# Designing a nanobody against a glyoxalase-family protein

The target is a glyoxalase/fosfomycin resistance/dioxygenase domain-containing protein from Lewinellaceae, possibly one domain of a longer chain: MTESTINPAMATRWIEIPVSDFDRGKQFYEQVFQTDIEVIELGDLRMGTFKDSSVAICHHPQFYFPAKEGMIVYFKAAEDMEAMQNRVVAAGGEILIPWRVISPEQGSMALFLDSEGNRVGVRS

The starting binder is a nanobody (VHH): QVQLVESGGGLVQAGASLRLSCAASGSISWADILYNGWYRQAPGKQRELVAAILNEFDDANYADSVKGRFTISRDRAKNMVYLQMNSLKPEDTAVYYCNFLYLVRNGLRLSWGQGTQVTVSS

Structure prediction before any mutation:
């Protein structure tokens, strides 16, 4: 018998990262995560999807507002976290918790502010 | 993959009404649909937005040229999106396209219909 260890009720379907300046947000995430973002524009809605993922940056003047307080998404850490943290700052973000070991069992983490003011994490 | 088919176009006189329908086929949950839109393209012109609903927020918006005359709506039970077009004018003559923006397992997909012709004679 093969059973999933993921609770299906809590499986992540879709993640939206609000951005107030779409081009700035796109540039930040492309630079920091070294990935390309595909853009979809439909009237006042602009979405940038990360390749092969369930994540997008989203802009709409009435419905997407960055916030420092709220839910935090943790992405996979880069292999060279000193370099990644430098890219965060260079792209207009801010390091809130520098890369650190949590424990041998839990791995390591960092927390930063993206160019839009959202808190975003990375973990190993 | 979602297939979209528009219907309800035709030749009408100025001042008449038409109701366009956009049927979605294939497996789709309305919870996965983020955006439904109607666009039009007249000969020699660029395609333009006519009406759209941003589904998550139930927010409908319209091109200025159709405000008050056109209404976008949905029937989730029938997997249908509609464009009610009242007080039609010759300048509304165009091919009308619907589109759906929806979630798939590895991102977003934007699907377009093949279009339906609306011709408004004076």
């Amino acid at each position: 018998m093969t059973e999933s260890t993921i609770n299906p009720a809590m499986a992540t379907r879709w993640i939206e990262i609000p951005v107030s300046d779409f081009d700035r947000g796109k540039q930040f995430y492309e630079q920091v995560f070294q990935t390309d973002i595909e853009v979809i524009e439909l009237g006042d809605l602009r979405m940038g999807t990360f390749k092969d993922s369930s994540v997008a940056i989203c802009h709409h003047p009435q419905f997407y507002f960055p916030a420092k307080e709220g839910m935090i998404v943790y992405f996979k850490a880069a292999e060279d976290m000193e370099a990644m943290q430098n890219r965060v700052v260079a792209a207009g973000g801010e390091i809130l918790i520098p890369w650190r070991v949590i424990s041998p069992e839990q791995g390591s983490m960092a927390l930063f502010l993206d160019s839009e003011g959202n808190r975003v994490g990375v973990r190993s | 993959q979602v297939q979209l088919v528009e219907s309800g176009g035709g030749l009408v006189q100025a001042g008449a009404s038409l109701r366009l329908s956009c049927a979605a086929s294939g497996s789709i949950s309305w919870a996965d649909i983020l955006y439904n839109g109607w666009y039009r393209q007249a000969p020699g012109k660029q395609r333009e937005l006519v009406a759209a609903i941003l589904n998550e927020f139930d927010d409908a918006n319209y091109a200025d040229s159709v405000k008050g005359r056109f209404t976008i709506s949905r029937d989730r039970a029938k997997n249908m999106v509609y464009l009610q077009m009242n007080s039609l004018k010759p300048e509304d003559t165009a091919v009308y396209y619907c589109n759906f923006l929806y979630l798939v397992r590895n991102g977003l997909r934007l699907s377009w219909g093949q279009g339906t012709q609306v011709t408004v004679s004076s």

Residues are numbered sequentially along each chain, without an antibody numbering scheme. Every structure and binding effect described here is computed rather than measured.

On the target, strands contribute Glu16, Ile40, Leu42, Leu45, Met47 and Thr49 to the site. Loops supply Arg13, Trp14, Gly43, the stretch from Asp52 to Ser54, and His60, Gln62, Phe63 and Tyr64. Of the nanobody's binding loops, CDR1 touches target Arg13 and Leu42, CDR2 lies around Phe63, and CDR3 reaches from Leu42 across Trp14 to Asp52.

Each variant is built on the template, meaning the best design so far, and is compared with it.

## 1. Position 101

We begin in CDR3, with tyrosine in place of Leu101, which rests against target Ile40 and Leu42. Note that this substitution is expected to weaken the complex.

The variant has no reliably modelled binding arrangement, so its contacts cannot be read. One possibility is that tyrosine's hydroxyl finds no partner among these hydrocarbon side chains. The template keeps leucine.

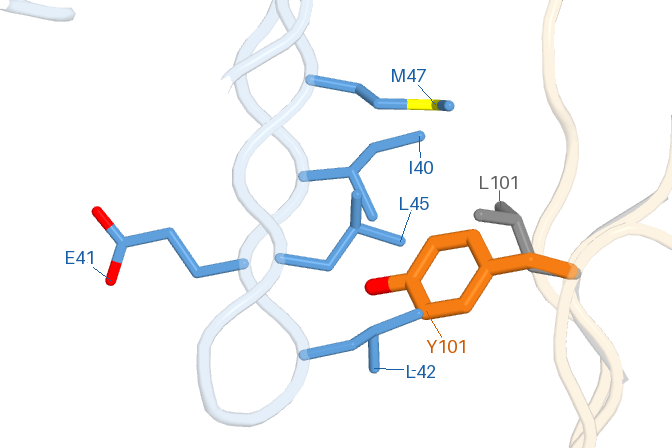
Tyrosine in place of Leu101, overlaid on the template's pose near target Ile40 and Leu42, with the old side chain gray, the new one orange and target residues blue. Throughout, dashed lines are the polar contacts of just the one model drawn; only those that persist from model to model count as bonds in the text.

## 2. Position 107

This variant has arginine in place of Gly107, a CDR3 residue whose backbone hydrogen-bonds to the backbone of target Ser53. Against the target, it is predicted to perform better than the template.

Arg107 lies along target Asp52 and forms a salt bridge with it, while binder Asn106 gains contact with target Arg13. Supplying a positive partner for the acidic loop residue probably explains the gain. This variant becomes the template.

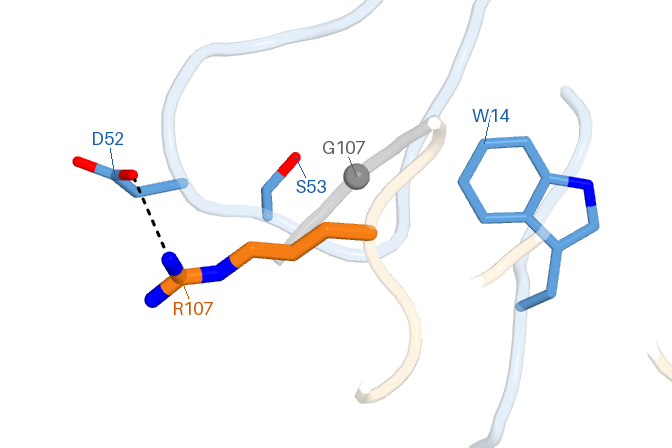
Arginine in place of Gly107, with target Trp14, Asp52 and Ser53.

## 3. Positions 34, 59, 101 and 108

Here we have glutamine in place of Leu34 (CDR1), glutamate in place of Asp59 (CDR2), tyrosine in place of Leu101 and arginine in place of Leu108 (both CDR3). On the target, Leu34 touches Trp14, Asp59 touches Phe63, and Leu101 meets Ile40 and Leu42. Leu108 nestles among Trp14, Ile40, Met47 and Thr49. The predicted effect on binding is strongly negative.

No dependable pose emerges. Burying arginine among largely nonpolar residues is plausibly costly, and Tyr101 has already fared poorly alone, but we cannot apportion the loss. All four substitutions are discarded.

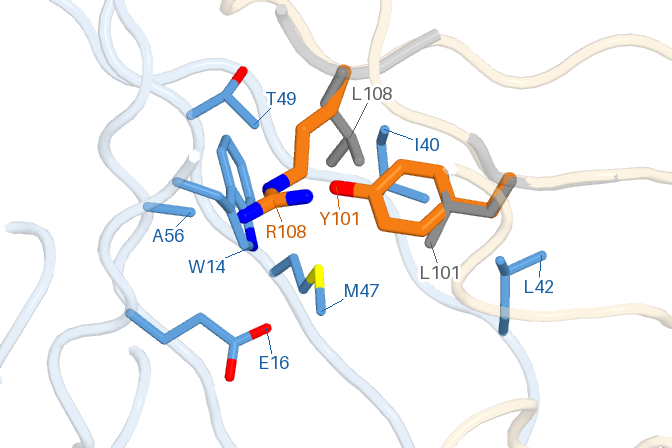
Tyrosine in place of Leu101 and arginine in place of Leu108, overlaid on the template's pose near target Trp14, Ile40, Leu42 and Met47.

## 4. Position 35

Consider glutamate in place of Tyr35, whose ring extends from CDR1 to target Leu42 and Leu45. If it is introduced, the computed verdict is a severe impairment of binding.

The complex can no longer be modelled with confidence. Glutamate removes a broad ring and brings a charge toward leucines that cannot compensate for its lost water, a likely reason for the drop. Tyr35 stays.

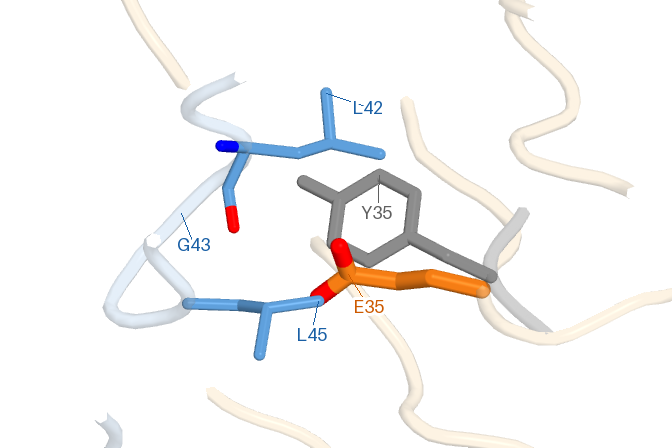
Glutamate in place of Tyr35, with target Leu42, Gly43 and Leu45.

## 5. Position 106

Next comes serine in place of Asn106, a CDR3 residue that touches and hydrogen-bonds to target Arg13. The substitution is expected to leave the strength of the complex about unchanged.

Ser106 bonds to the backbone of Arg13 and touches target Ser54, and binder Leu110 picks up target Ile40. One small polar residue apparently does the work of another. The template retains asparagine.

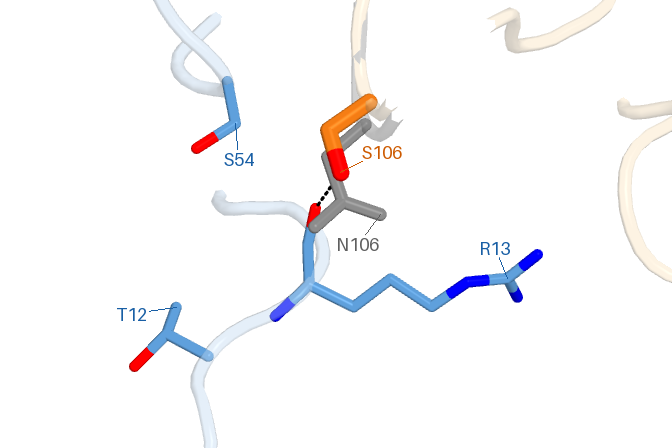
Serine in place of Asn106, with target Thr12, Arg13 and Ser54.

## 6. Position 57

In CDR2, we take methionine in place of Phe57, which sits against target Phe63 and Tyr64. This variant is predicted to perform far worse than the template.

Its position on the target is uncertain. Methionine is hydrophobic too, but a flexible chain probably cannot match the flat, rigid face that phenylalanine offers neighbouring rings. Phe57 is kept.

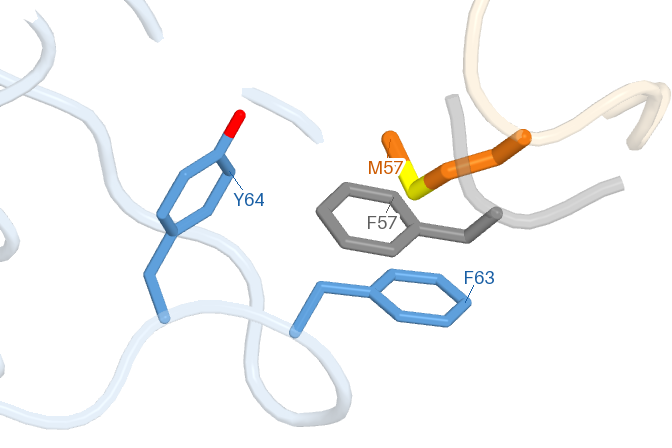
Methionine in place of Phe57, with target Phe63 and Tyr64.

## 7. Position 110

This variant carries phenylalanine in place of Leu110, a CDR3 contact for target Leu42. The computed effect on binding is sharply negative.

There is no trustworthy pose to explain the result. Both residues are nonpolar, so shape is the likelier cause: the ring may crowd the target or disturb CDR3 itself. Leucine remains.

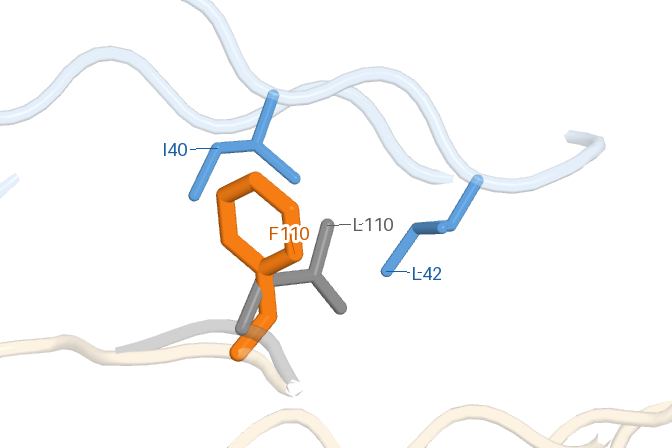
Phenylalanine in place of Leu110, overlaid on the template's pose beside target Ile40 and Leu42.

## 8. Position 59

Now take histidine in place of Asp59, which lies in CDR2 against target Phe63. With this substitution, the prediction for binding is improvement.

His59 preserves that contact and adds a hydrogen bond to target Gln62. Its polar ring seems suited to both neighbours, and is probably a better companion for phenylalanine than a carboxylate is. His59 joins Arg107 in the template.

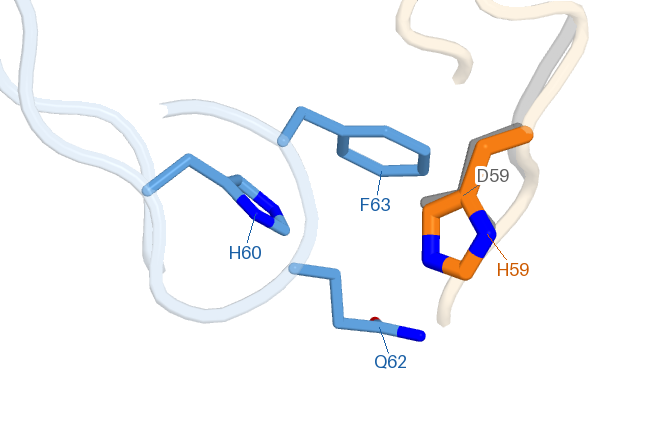
Histidine in place of Asp59, with target His60, Gln62 and Phe63.

## 9. Position 101

We return to the CDR3 contact with target Ile40 and Leu42, with tryptophan in place of Leu101. The complex is expected to be about as strong as before.

Trp101 touches the same residues, while other contacts shift. Binder Tyr35 leaves target Leu45 and hydrogen-bonds to the backbone of Gly43, binder Leu54 trades target His60 for Leu42, and binder His59 loses its bond to Gln62. These changes may cancel out. Since tryptophan is accommodated, bulk alone is unlikely to explain tyrosine's result here. The template keeps leucine.

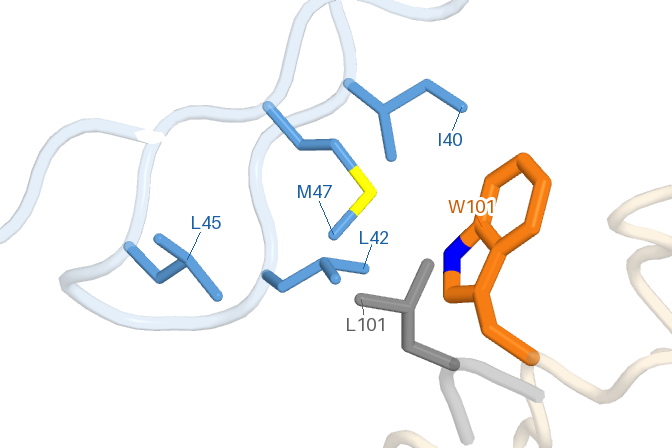
Tryptophan in place of Leu101, with target Ile40, Leu42, Leu45 and Met47.

## 10. Position 57

Here the substitution is leucine in place of Phe57, the CDR2 partner of target Phe63 and Tyr64. Against the target, the variant is predicted to do worse than the template.

Leu57 reaches Phe63 but not Tyr64, and binder His59 loses contact with Phe63. Taken with methionine, this suggests that the position needs an aromatic ring to span the target's pair. Phe57 stays.

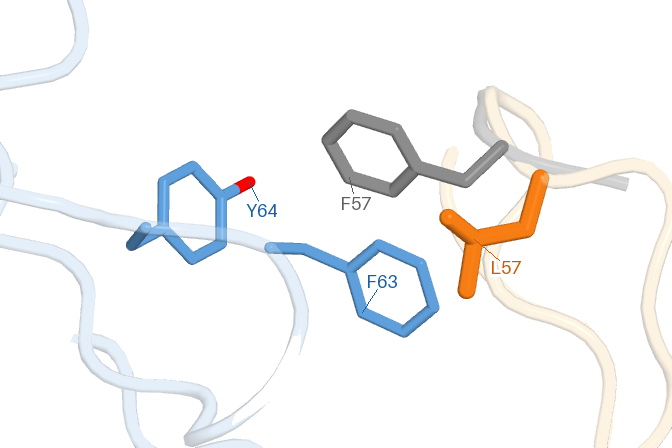
Leucine in place of Phe57, with target Phe63 and Tyr64.

## 11. Position 56

This variant has arginine in place of Glu56, a CDR2 residue whose negative charge sits near that of target Glu16. The modelled effect on binding is positive.

Arg56 forms a salt bridge with Glu16 and a hydrogen bond to target Tyr64. Reversing the charge turns a repulsion into an attraction, which is the most likely source of the benefit. Arg56 is carried forward.

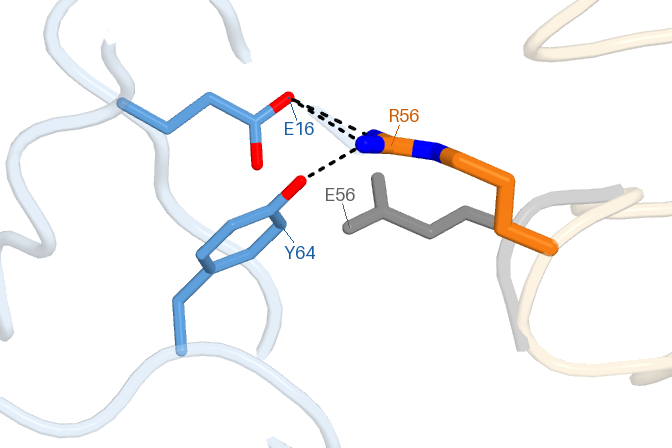
Arginine in place of Glu56, with target Glu16 and Tyr64.

## 12. Position 106

On the updated template, we revisit serine in place of Asn106. The asparagine touches and hydrogen-bonds to target Arg13, and its backbone bonds to target Ser54. If serine is introduced, the computed verdict for binding is essentially no change.

Ser106 stays against Arg13, bonds to its backbone and preserves the link to Ser54. That link uses the binder's main chain, which may help explain the tolerance. The template is unchanged.

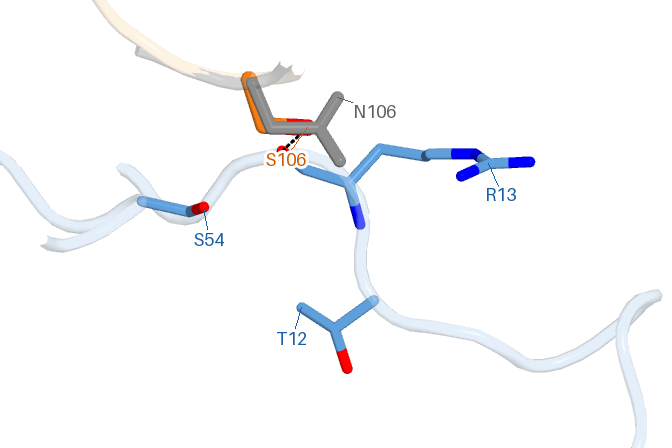
Serine in place of Asn106, beside target Thr12, Arg13 and Ser54.

## 13. Position 35

In CDR1, consider tryptophan in place of Tyr35, which now touches target Leu42. This substitution is expected to leave binding much as it is.

Trp35 covers the same leucine and finds no new partner. Either aromatic ring seems to supply the nonpolar surface that glutamate lacks. Tyrosine remains in the template.

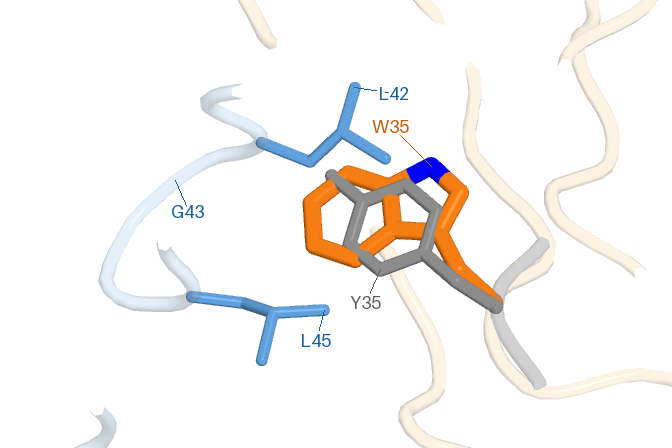
Tryptophan in place of Tyr35, with target Leu42, Gly43 and Leu45.

## 14. Positions 54, 101, 106 and 107

This variant combines valine in place of Leu54 in CDR2 with three CDR3 substitutions: phenylalanine in place of Leu101, phenylalanine in place of Asn106 and tyrosine in place of Arg107. On the target, Leu54 touches Leu45, His60 and Phe63, and Leu101 meets Ile40 and Leu42. Asn106 bonds to Arg13 and Ser54, while Arg107 touches Ser53 and holds Asp52 by a salt bridge and a hydrogen bond. The variant is predicted to fall far below the template.

No convincing complex is obtained. The new rings give up polar pairings and valine shortens a hydrophobic contact. Any of these could matter, but none is isolated here, and the whole set is dropped.

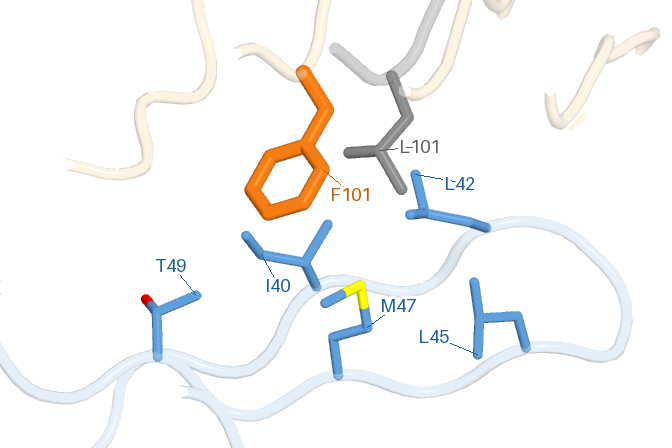
Phenylalanine in place of Leu101, with target Ile40, Leu42, Leu45, Met47 and Thr49.

## 15. Positions 29, 35, 60 and 106

Here we have tyrosine in place of Ser29 and tryptophan in place of Tyr35 (CDR1), isoleucine in place of Ala60 (CDR2), and serine in place of Asn106 (CDR3). Ser29 and Ala60 make no lasting contact with the target. Tyr35 touches target Leu42, and Asn106 bonds to target Arg13 and Ser54. The combined effect on predicted binding is positive.

Trp35 reaches both Leu42 and Leu45, Ser106 bonds to the backbone of Arg13 and keeps the Ser54 link, and Tyr29 and Ile60 still have no steady target partner. Binder Leu54 loses Leu45, Arg56 loses its bond to Tyr64, and Arg107 no longer lies along Asp52.

These contacts do not explain the gain. Trp35 and Ser106 are each neutral alone, so the combination or an indirect effect on loop shape may be responsible. All four substitutions enter the template.

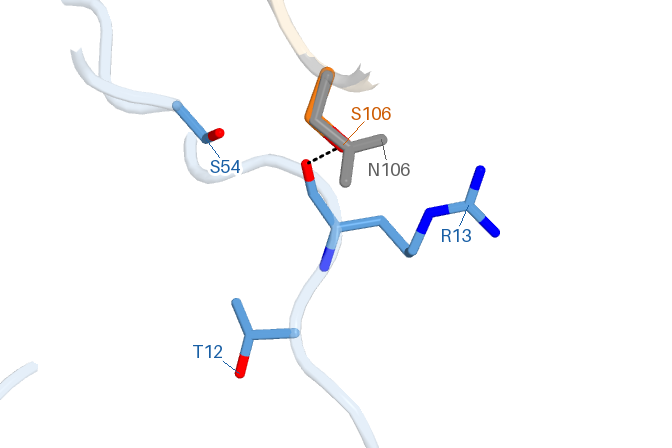
Serine in place of Asn106, near target Thr12, Arg13 and Ser54.

## 16. Position 103

This variant has serine in place of Leu103, which leans from CDR3 onto target Trp14. If it is introduced, binding is predicted to be greatly impaired.

Ser103 makes no sustained target contact, and binder Leu110 loses its contact with target Ile40. Serine is probably too short and polar to cover the tryptophan, and its effect seems to spread along the loop. Leu103 is retained.

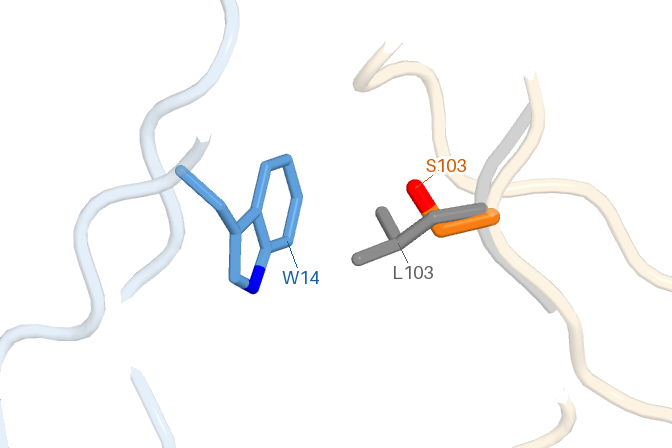
Serine in place of Leu103, with target Trp14.

## The resulting design

The best design overall is variant 15: QVQLVESGGGLVQAGASLRLSCAASGSIYWADILWNGWYRQAPGKQRELVAAILNRFDHINYADSVKGRFTISRDRAKNMVYLQMNSLKPEDTAVYYCNFLYLVRSRLRLSWGQGTQVTVSS

It carries Tyr29, Trp35, Arg56, His59, Ile60, Ser106 and Arg107. Its predicted binding is far better than that of the starting nanobody, although the modelled interface is only moderately certain.

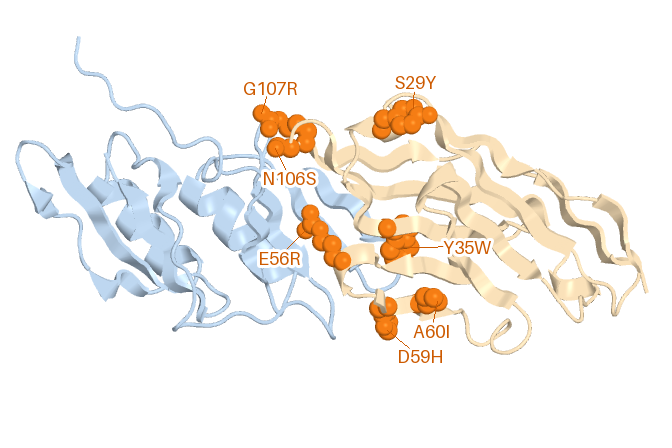
The whole final complex, with the target pale blue, the binder pale orange and side chains that differ from the start as orange spheres.

## What this target wants from a binder

The predictions favor well-fitted nonpolar side chains over the target's Trp14, Ile40, Leu42 and Met47. Binder leucines 101, 103, 108 and 110 provide most of this cover, helped by Leu34 and framework Tyr39. Position 101 also accepts tryptophan, and position 35 takes either tyrosine or tryptophan against target Leu42.

Around target Phe63, the predictions favor rings: phenylalanine at binder position 57, which also reaches Tyr64, and histidine at 59, with Leu54 alongside.

At the polar parts of the site, they favor arginine at binder position 56, opposite target Glu16, and at 107, beside the loop from Asp52 to Ser54. Arg107 first pairs with Asp52, but in the final model it touches Ser53 and hydrogen-bonds to Ser54. Asparagine and serine serve about equally at binder position 106, next to target Arg13.

The predictions argue against acidic residues at binder positions 35 and 56, serine at 103, and methionine or leucine at 57. They also disfavor tyrosine at 101 and phenylalanine at 110, so a larger ring is no guarantee of a better fit to this hydrophobic surface.